# Changing a minibinder against an archaeal FMN reductase

The target is an archaeal NADPH-dependent FMN reductase, or possibly one domain of it: MAGKITVLIGSPRANGNSAKIAKAIADECQAMGKEVATFHLDKIEGLRGCRACNACKKRGGCIAKDPTLPILESIAGSEGIVLSTPLYFNVESGQLKLVLDRFYGFLSEDFKTFLPGTQKAAVVVSCMTGEESSEDCASHLRQVCSMCGIQPVGTIAVCDPGDEKNTLTPEILERAKDIAHKL

The starting design is a 90-residue minibinder: GIEQEIAELRAAIRNFRAAIAEAREAVRRKRARIRKHRAEIRRYGPGDGDAGEYHQMYRWQLRRNIRQLRYLLRMLRFRIRKLRKLLRQQ

Backbone model:
């Protein structure tokens, strides 16, 4: 029985380096027979962050009915996720942040997870410069995943000064495939 | 029931410990990078004049990483205290 992978594209550019690497991971997951749900976050009108209503603490999950909720439901029903983002001001994109803040809905008031505790995560970060900041951003994303009971299994952090036409090198493609098999 | 609460709290503690392990590694990695960068400046000079800016950036990143680690440790300590209280009720 094939599992499901949810892919979040935090880049506003579908052809950005982080999006290309996330696609490589997704393509390999699909070749393995898994269902892949890809969300290009900048293309989804009406994404909304957490409104701090705390209804999730009694309901066992976020209940805010907006375009972000189906993304959270996809994550909850997946065996793995891919978080991908460019590095903007040394952190993840605002588009990804809107969804990340809703991960609060996966946690009880005592920060116990409502998720199954078996899910895996891949993290992809790209930048023009600032390799150390890309690793810091990736570490933060892995920490968020761990708090929610999602185990990080691989990270690709790349920097390509000059433009974002960086294509998949054989080395990056191999790493993406290796990560896909760990999801 | 109290048994279910204990099990869920133990799971939360495991999750925080996993996040803390990531945060500790981030601190260790940044400290090592700062030491290596400082040694490179002593041996080869600051290069094209950017060395002070990179060093300050790394120290800001280290400070942020330590702050995050302290936050996670506080969250863990609160859960452990709550777990101990529940166990005394058994």
């Amino acid at each position: 029985m094939a599992g499901k992978i949810t892919v979040l594209i935090g880049s506003p550019r579908a052809n950005g380096n982080s999006a290309k690497i996330a696609k490589a991971i997704a393509d390999e997951c699909q070749a393995m027979g898994k269902e892949v749900a890809t969300f290009h976050l900048d293309k989804i009108e009406g994404l909304r962050g957490c409104r701090a209503c705390n209804a999730c603490k009694k309901r066992g999950g976020c209940i805010a009915k907006d375009p972000t909720l189906p993304i959270l439901e996809s994550i909850a029903g997946s065996e793995g996720i891919v978080l991908s983002t460019p590095l903007y001001f040394n952190v993840e994109s605002g588009q990804l942040k809107l969804v990340l803040d809703r991960f609060y809905g996966f946690l009880s008031e005592d920060f116990k997870t409502f998720l199954p505790g078996t899910q895996k995560a891949a993290v992809v970060v790209s930048c023009m410069t600032g390799e150390e900041s890309s690793e810091d951003c990736a570490s933060h994303l892995r920490q968020v995943c761990s708090m929610c009971g999602i185990q990080p299994v691989g990270t690709i952090a790349v920097c390509d000064p000059g433009d974002e036409k960086n294509t998949l090198t054989p080395e990056i493609l191999e790493r993406a495939k290796d990560i896909a098999h760990k999801l | 029931g109290i048994e279910q609460e204990i099990a869920e709290l133990r799971a939360a503690i495991r999750n925080f410990r996993a996040a803390i392990a990531e945060a500790r590694e981030a601190v260790r990695r940044k400290r090592a990078r700062i030491r290596k960068h400082r040694a490179e400046i002593r041996r080869y000079g600051p290069g094209d004049g950017d060395a002070g800016e990179y060093h300050q950036m790394y120290r800001w990143q280290l400070r942020r990483n330590i702050r995050q680690l302290r936050y996670l440790l506080r969250m863990l300590r609160f859960r452990i205290r709550k777990l101990r209280k529940l166990l005394r009720q058994q």

The target site combines helical residues, from E132 to C148, with a loop running from E109 to T113. The binder faces it with two helices. Residues numbered above 100 belong to the target, and all others to the binder.

All structures and outcomes here are computed predictions, with no experiment behind them. Each trial is compared with the reference, the best design up to that point.

## Trial 1: F16W, A26S, N65L

Q: What do F16W and A26S in helix 1 do alongside N65L in helix 2?

A: The design ranks better and becomes the reference. W16 rests on the target's F111 and M147, as F16 did, and position 26 still just brushes S139. L65 loses asparagine's hydrogen bond to D136. Meanwhile, A19 and E22 settle against Q143, and E22 hydrogen-bonds to S139. The gain cannot be assigned to one change.

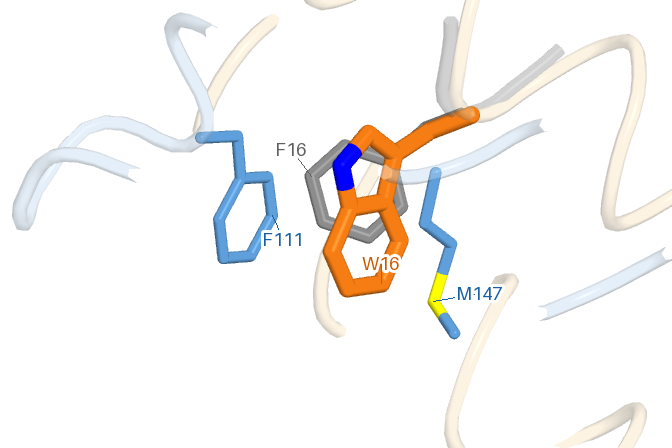
F16W beside F111 and M147, with the old side chain gray, the new one orange and target residues blue. Each close-up shows one of several predicted models, with close polar atoms joined by dashes; the description keeps to bonds found in a majority of the models.

## Trial 2: A12L

Q: How does A12L in helix 1 fare?

A: It ranks worse. Alanine lies against the target's K112, and leucine reaches F111 as well. However, A19 loses Q143 and R79 loses F111, suggesting that the extra bulk displaces other contacts.

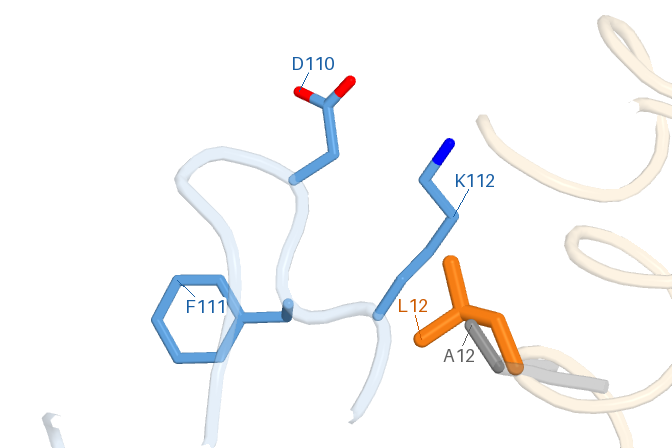
A12L with target residues D110, F111 and K112.

## Trial 3: E8Q, R29F, K30F

Q: What if helix 1 takes E8Q, R29F and K30F?

A: The combination is predicted to be very damaging, and no reliable pose emerges. In the reference, E8 forms a salt bridge with the target's K112, R29 with E135, and K30 with E132 and D136. Neutral replacements cannot make these pairings, which may explain the result.

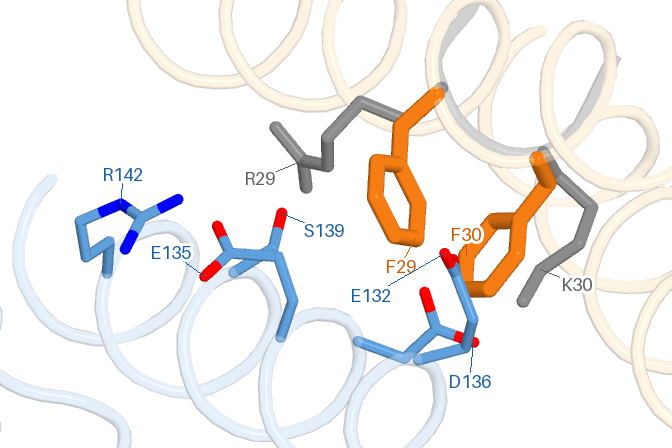
R29F and K30F overlaid on the earlier pose, near target E132, E135 and D136.

## Trial 4: W16F, E22D

Q: What comes of W16F and E22D in helix 1?

A: The pair is predicted to be advantageous, and both changes enter the reference. The restored F16 covers the target's F111 and M147. D22 gives up Q143 but keeps the R142 salt bridge and S139 hydrogen bond, adding a backbone hydrogen bond with S139. Elsewhere, N15 gains contact with M147 while R79 loses F111. Either change could be responsible.

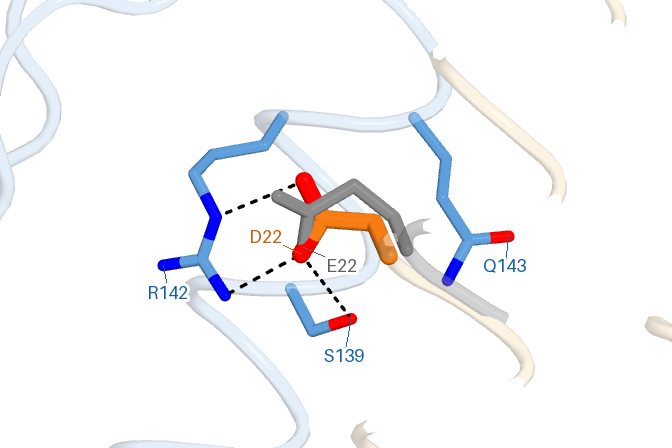
E22D with target residues S139, R142 and Q143.

## Trial 5: E8K, N15F, R79Y

Q: How do E8K, N15F and R79Y perform together?

A: They rank far worse, leaving the binder's placement uncertain. E8K would put a positive charge beside the target's K112, replacing a salt bridge. N15F adds bulk by M147, and R79Y removes the arginine that hydrogen-bonds to D110's backbone. Charge repulsion is one plausible cause.

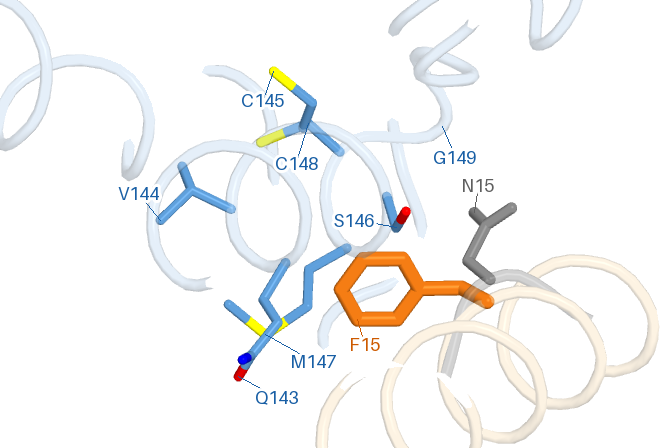
N15F overlaid on the earlier pose, beside target residues Q143 to G149.

## Trial 6: D22L, R33E, Y71H

Q: What is the effect of D22L, R33E and Y71H?

A: The design is predicted to bind much more weakly, with no trustworthy pose. Leucine cannot reproduce D22's polar side-chain bonds to the target's S139 and R142. R33E puts an acid where arginine lay against acidic E132, while Y71 only grazed F111. The first two changes are the likelier culprits.

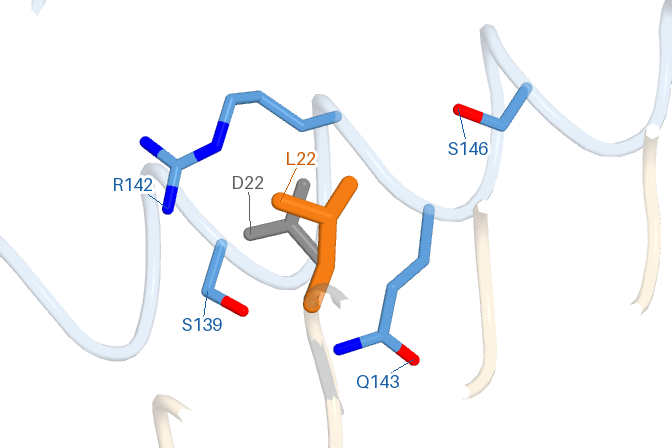
D22L overlaid on the earlier pose, near target S139, R142, Q143 and S146.

## Trial 7: R29H

Q: What does R29H in helix 1 do?

A: It ranks far worse. R29 lies against the target's E135, whereas histidine hydrogen-bonds to E132. A long, positive side chain probably suits this acidic patch better than a short, mostly neutral ring.

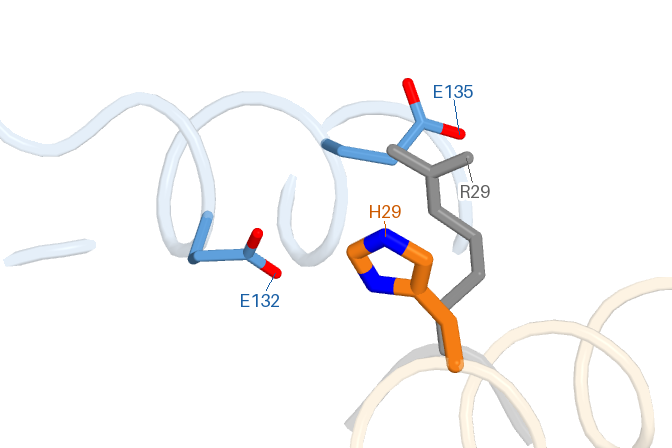
R29H with target residues E132 and E135.

## Trial 8: A23L

Q: What happens with A23L in helix 1?

A: The change is predicted to be severely damaging. A23 only skims the target's Q143, and the leucine variant has no dependable pose. There may be too little room for a larger side chain, though the contacts do not establish this.

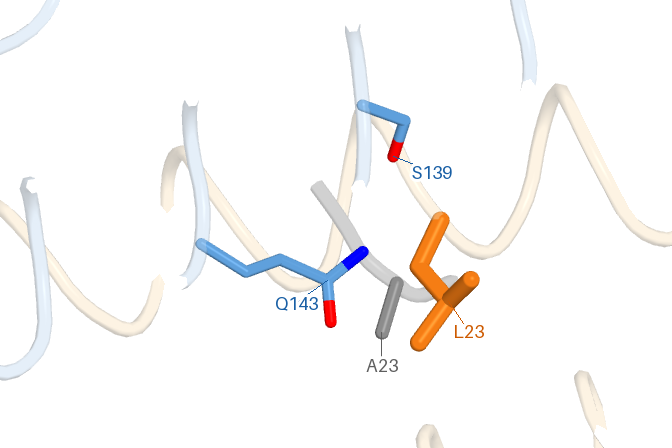
A23L with target residues S139 and Q143.

## Trial 9: R79I

Q: How does R79I in helix 2 turn out?

A: It is predicted to bind much more tightly and becomes the reference. Arginine lay against the target's D110 and hydrogen-bonded to its backbone; isoleucine sits on F111 instead. On helix 1, L9 now meets K112, and E5 forms a salt bridge with K112 despite nearing the like-charged D110. A compact hydrophobic side chain on the aromatic ring may seat both helices better against this loop.

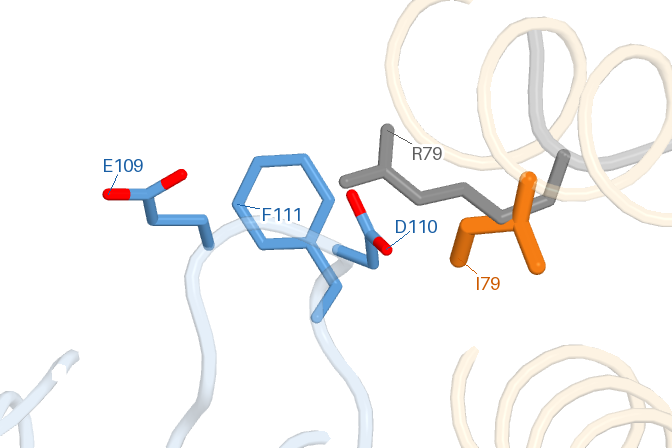
R79I with target residues E109, D110 and F111.

## Trial 10: L9Q

Q: Where does L9Q in helix 1 leave the design?

A: It ranks far worse, and the pose becomes uncertain. L9 rests against the target's K112, whose side chain is largely hydrocarbon. Polar glutamine may be a poorer partner for that surface.

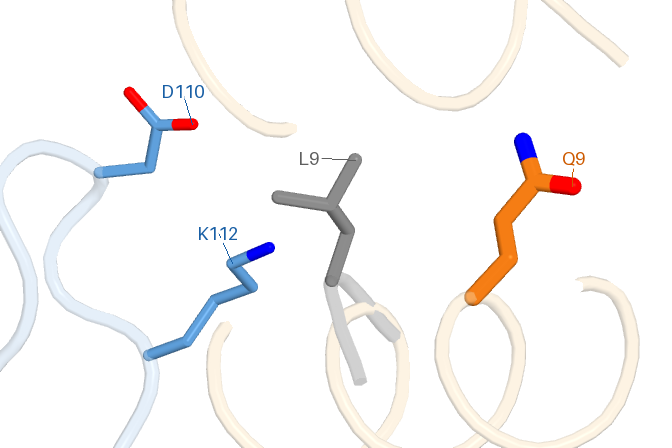
L9Q overlaid on the earlier pose, beside target D110 and K112.

## Trial 11: F16Y, D22Y

Q: What about F16Y and D22Y in helix 1?

A: Much weaker binding is predicted, without a convincing pose. F16Y adds a hydroxyl by the target's hydrophobic F111 and M147. D22Y replaces R142's small acidic partner with a large neutral ring. Either could disturb the fit.

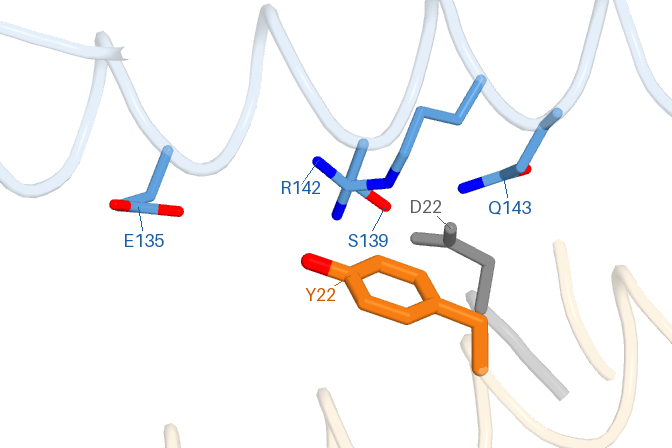
D22Y overlaid on the earlier pose, near target E135, S139, R142 and Q143.

## Trial 12: D22E, S26A, F78H

Q: How do D22E, S26A and F78H compare with the reference?

A: They rank about the same, so the reference stays. E22 keeps the salt bridge to the target's R142 and reaches Q143, but loses the S139 hydrogen bond. A26, like serine, just brushes S139. F78 lay against D110 and F111; histidine keeps F111 and hydrogen-bonds to D110.

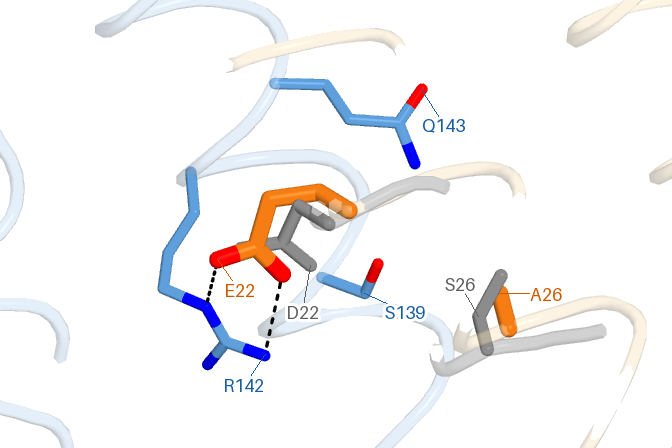
D22E and S26A with target residues S139, R142 and Q143.

## Trial 13: N15D, Q68H, M75R

Q: What follows from N15D, Q68H and M75R?

A: The design ranks far worse and cannot be placed reliably. N15 and M75 lay against the target's M147 and F111, respectively, while Q68 had only a glancing contact with Q143. New charges beside those hydrophobic residues may be costly.

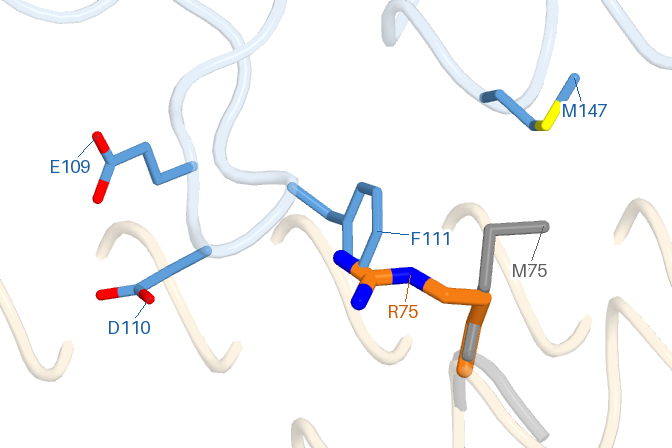
M75R overlaid on the earlier pose, near target E109, D110, F111 and M147.

## Trial 14: D22E, E25A, E53M

Q: What do D22E, E25A and E53M bring?

A: The set is predicted to be tolerated, ranking about level with the reference, which stays. E22 retains the bonds to the target's S139 and R142 and adds contact with Q143, but approaches the like-charged E135. Positions 25 and 53 have no lasting target contact before or after.

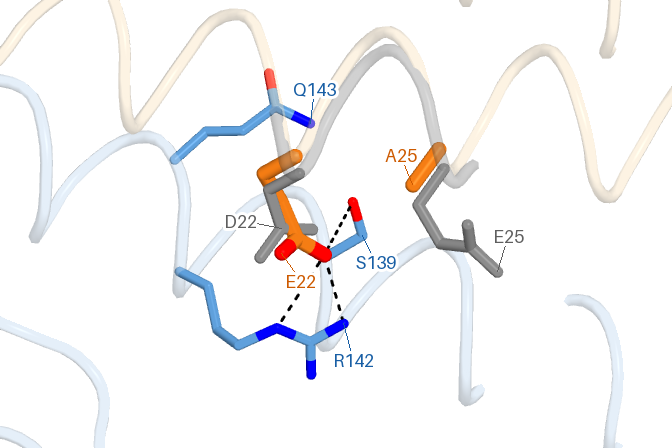
D22E and E25A with target residues S139, R142 and Q143.

## Trial 15: D22S, M75R, K82R

Q: How does the binder respond to D22S, M75R and K82R?

A: It is predicted to bind far more weakly. S22 has a backbone hydrogen bond with the target's S139 but loses the R142 salt bridge. R75 still touches F111, now with a charged side chain, and R82 preserves lysine's salt bridge to D110. Suspicion falls mainly on positions 22 and 75.

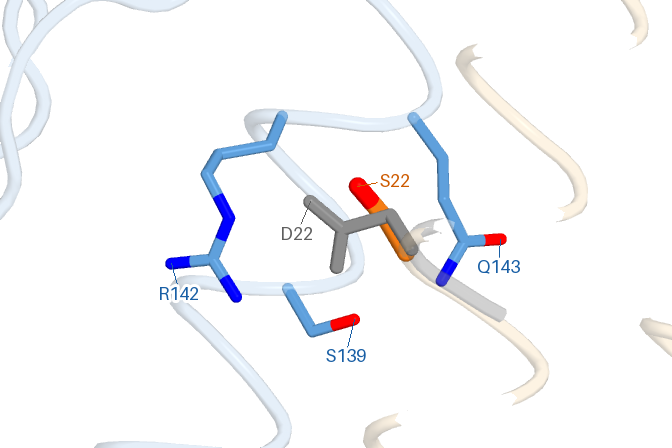
D22S with target residues S139, R142 and Q143.

## Trial 16: A12V, D22E

Q: What results from A12V and D22E in helix 1?

A: The pair ranks far worse. V12 extends from the target's K112 to F111, and E22 keeps the R142 salt bridge. However, I79 loses F111 and K30 loses its salt bridge to E132. Since D22E appears in tolerated combinations and A12L ranked worse alone, crowding at position 12 is the likelier explanation.

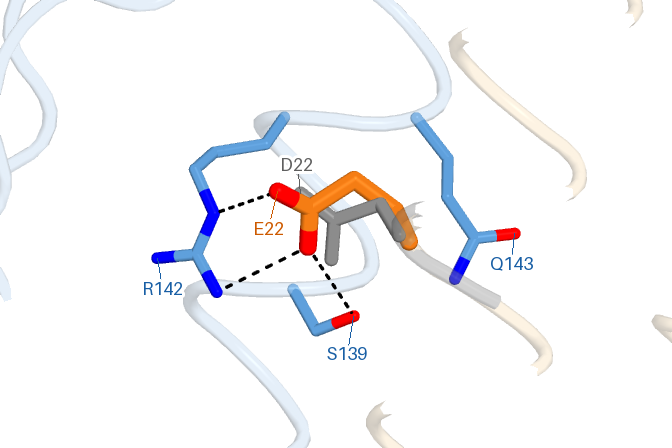
D22E with target residues S139, R142 and Q143.

## The final design

The best design comes from trial 9: GIEQEIAELRAAIRNFRAAIADARESVRRKRARIRKHRAEIRRYGPGDGDAGEYHQMYRWQLRRLIRQLRYLLRMLRFIIRKLRKLLRQQ

It carries E22D, A26S, N65L and R79I, with position 16 back at phenylalanine. It ranks far better than the start, and its interface is predicted with confidence.

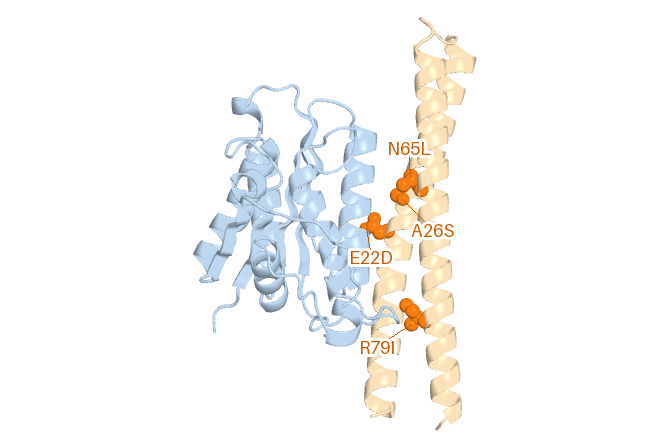
The final complex, with the target pale blue, the binder pale orange and side chains that differ from the start as orange spheres.

## What this target wants

The predictions favor hydrophobic cover for the target's F111 and M147, supplied by binder F16, L72, M75, F78 and I79. Isoleucine at 79 is the clearest individual gain. Nearby, L9 and a small A12 suit the target's K112.

Around this patch, the favored designs match charges: binder E5 and E8 with target K112, K82 with D110, and an acid at 22, aspartate or glutamate, with R142. Basic R29, K30 and R33 face the acidic stretch of E132, E135 and D136.

The predictions argue against extra bulk at 12 or 23, glutamine at 9 and histidine at 29. Removing the charge at 8, 22 or 30, reversing it at 8 or 33, and putting arginine at 75 also look unfavorable, though these were tried only alongside other changes.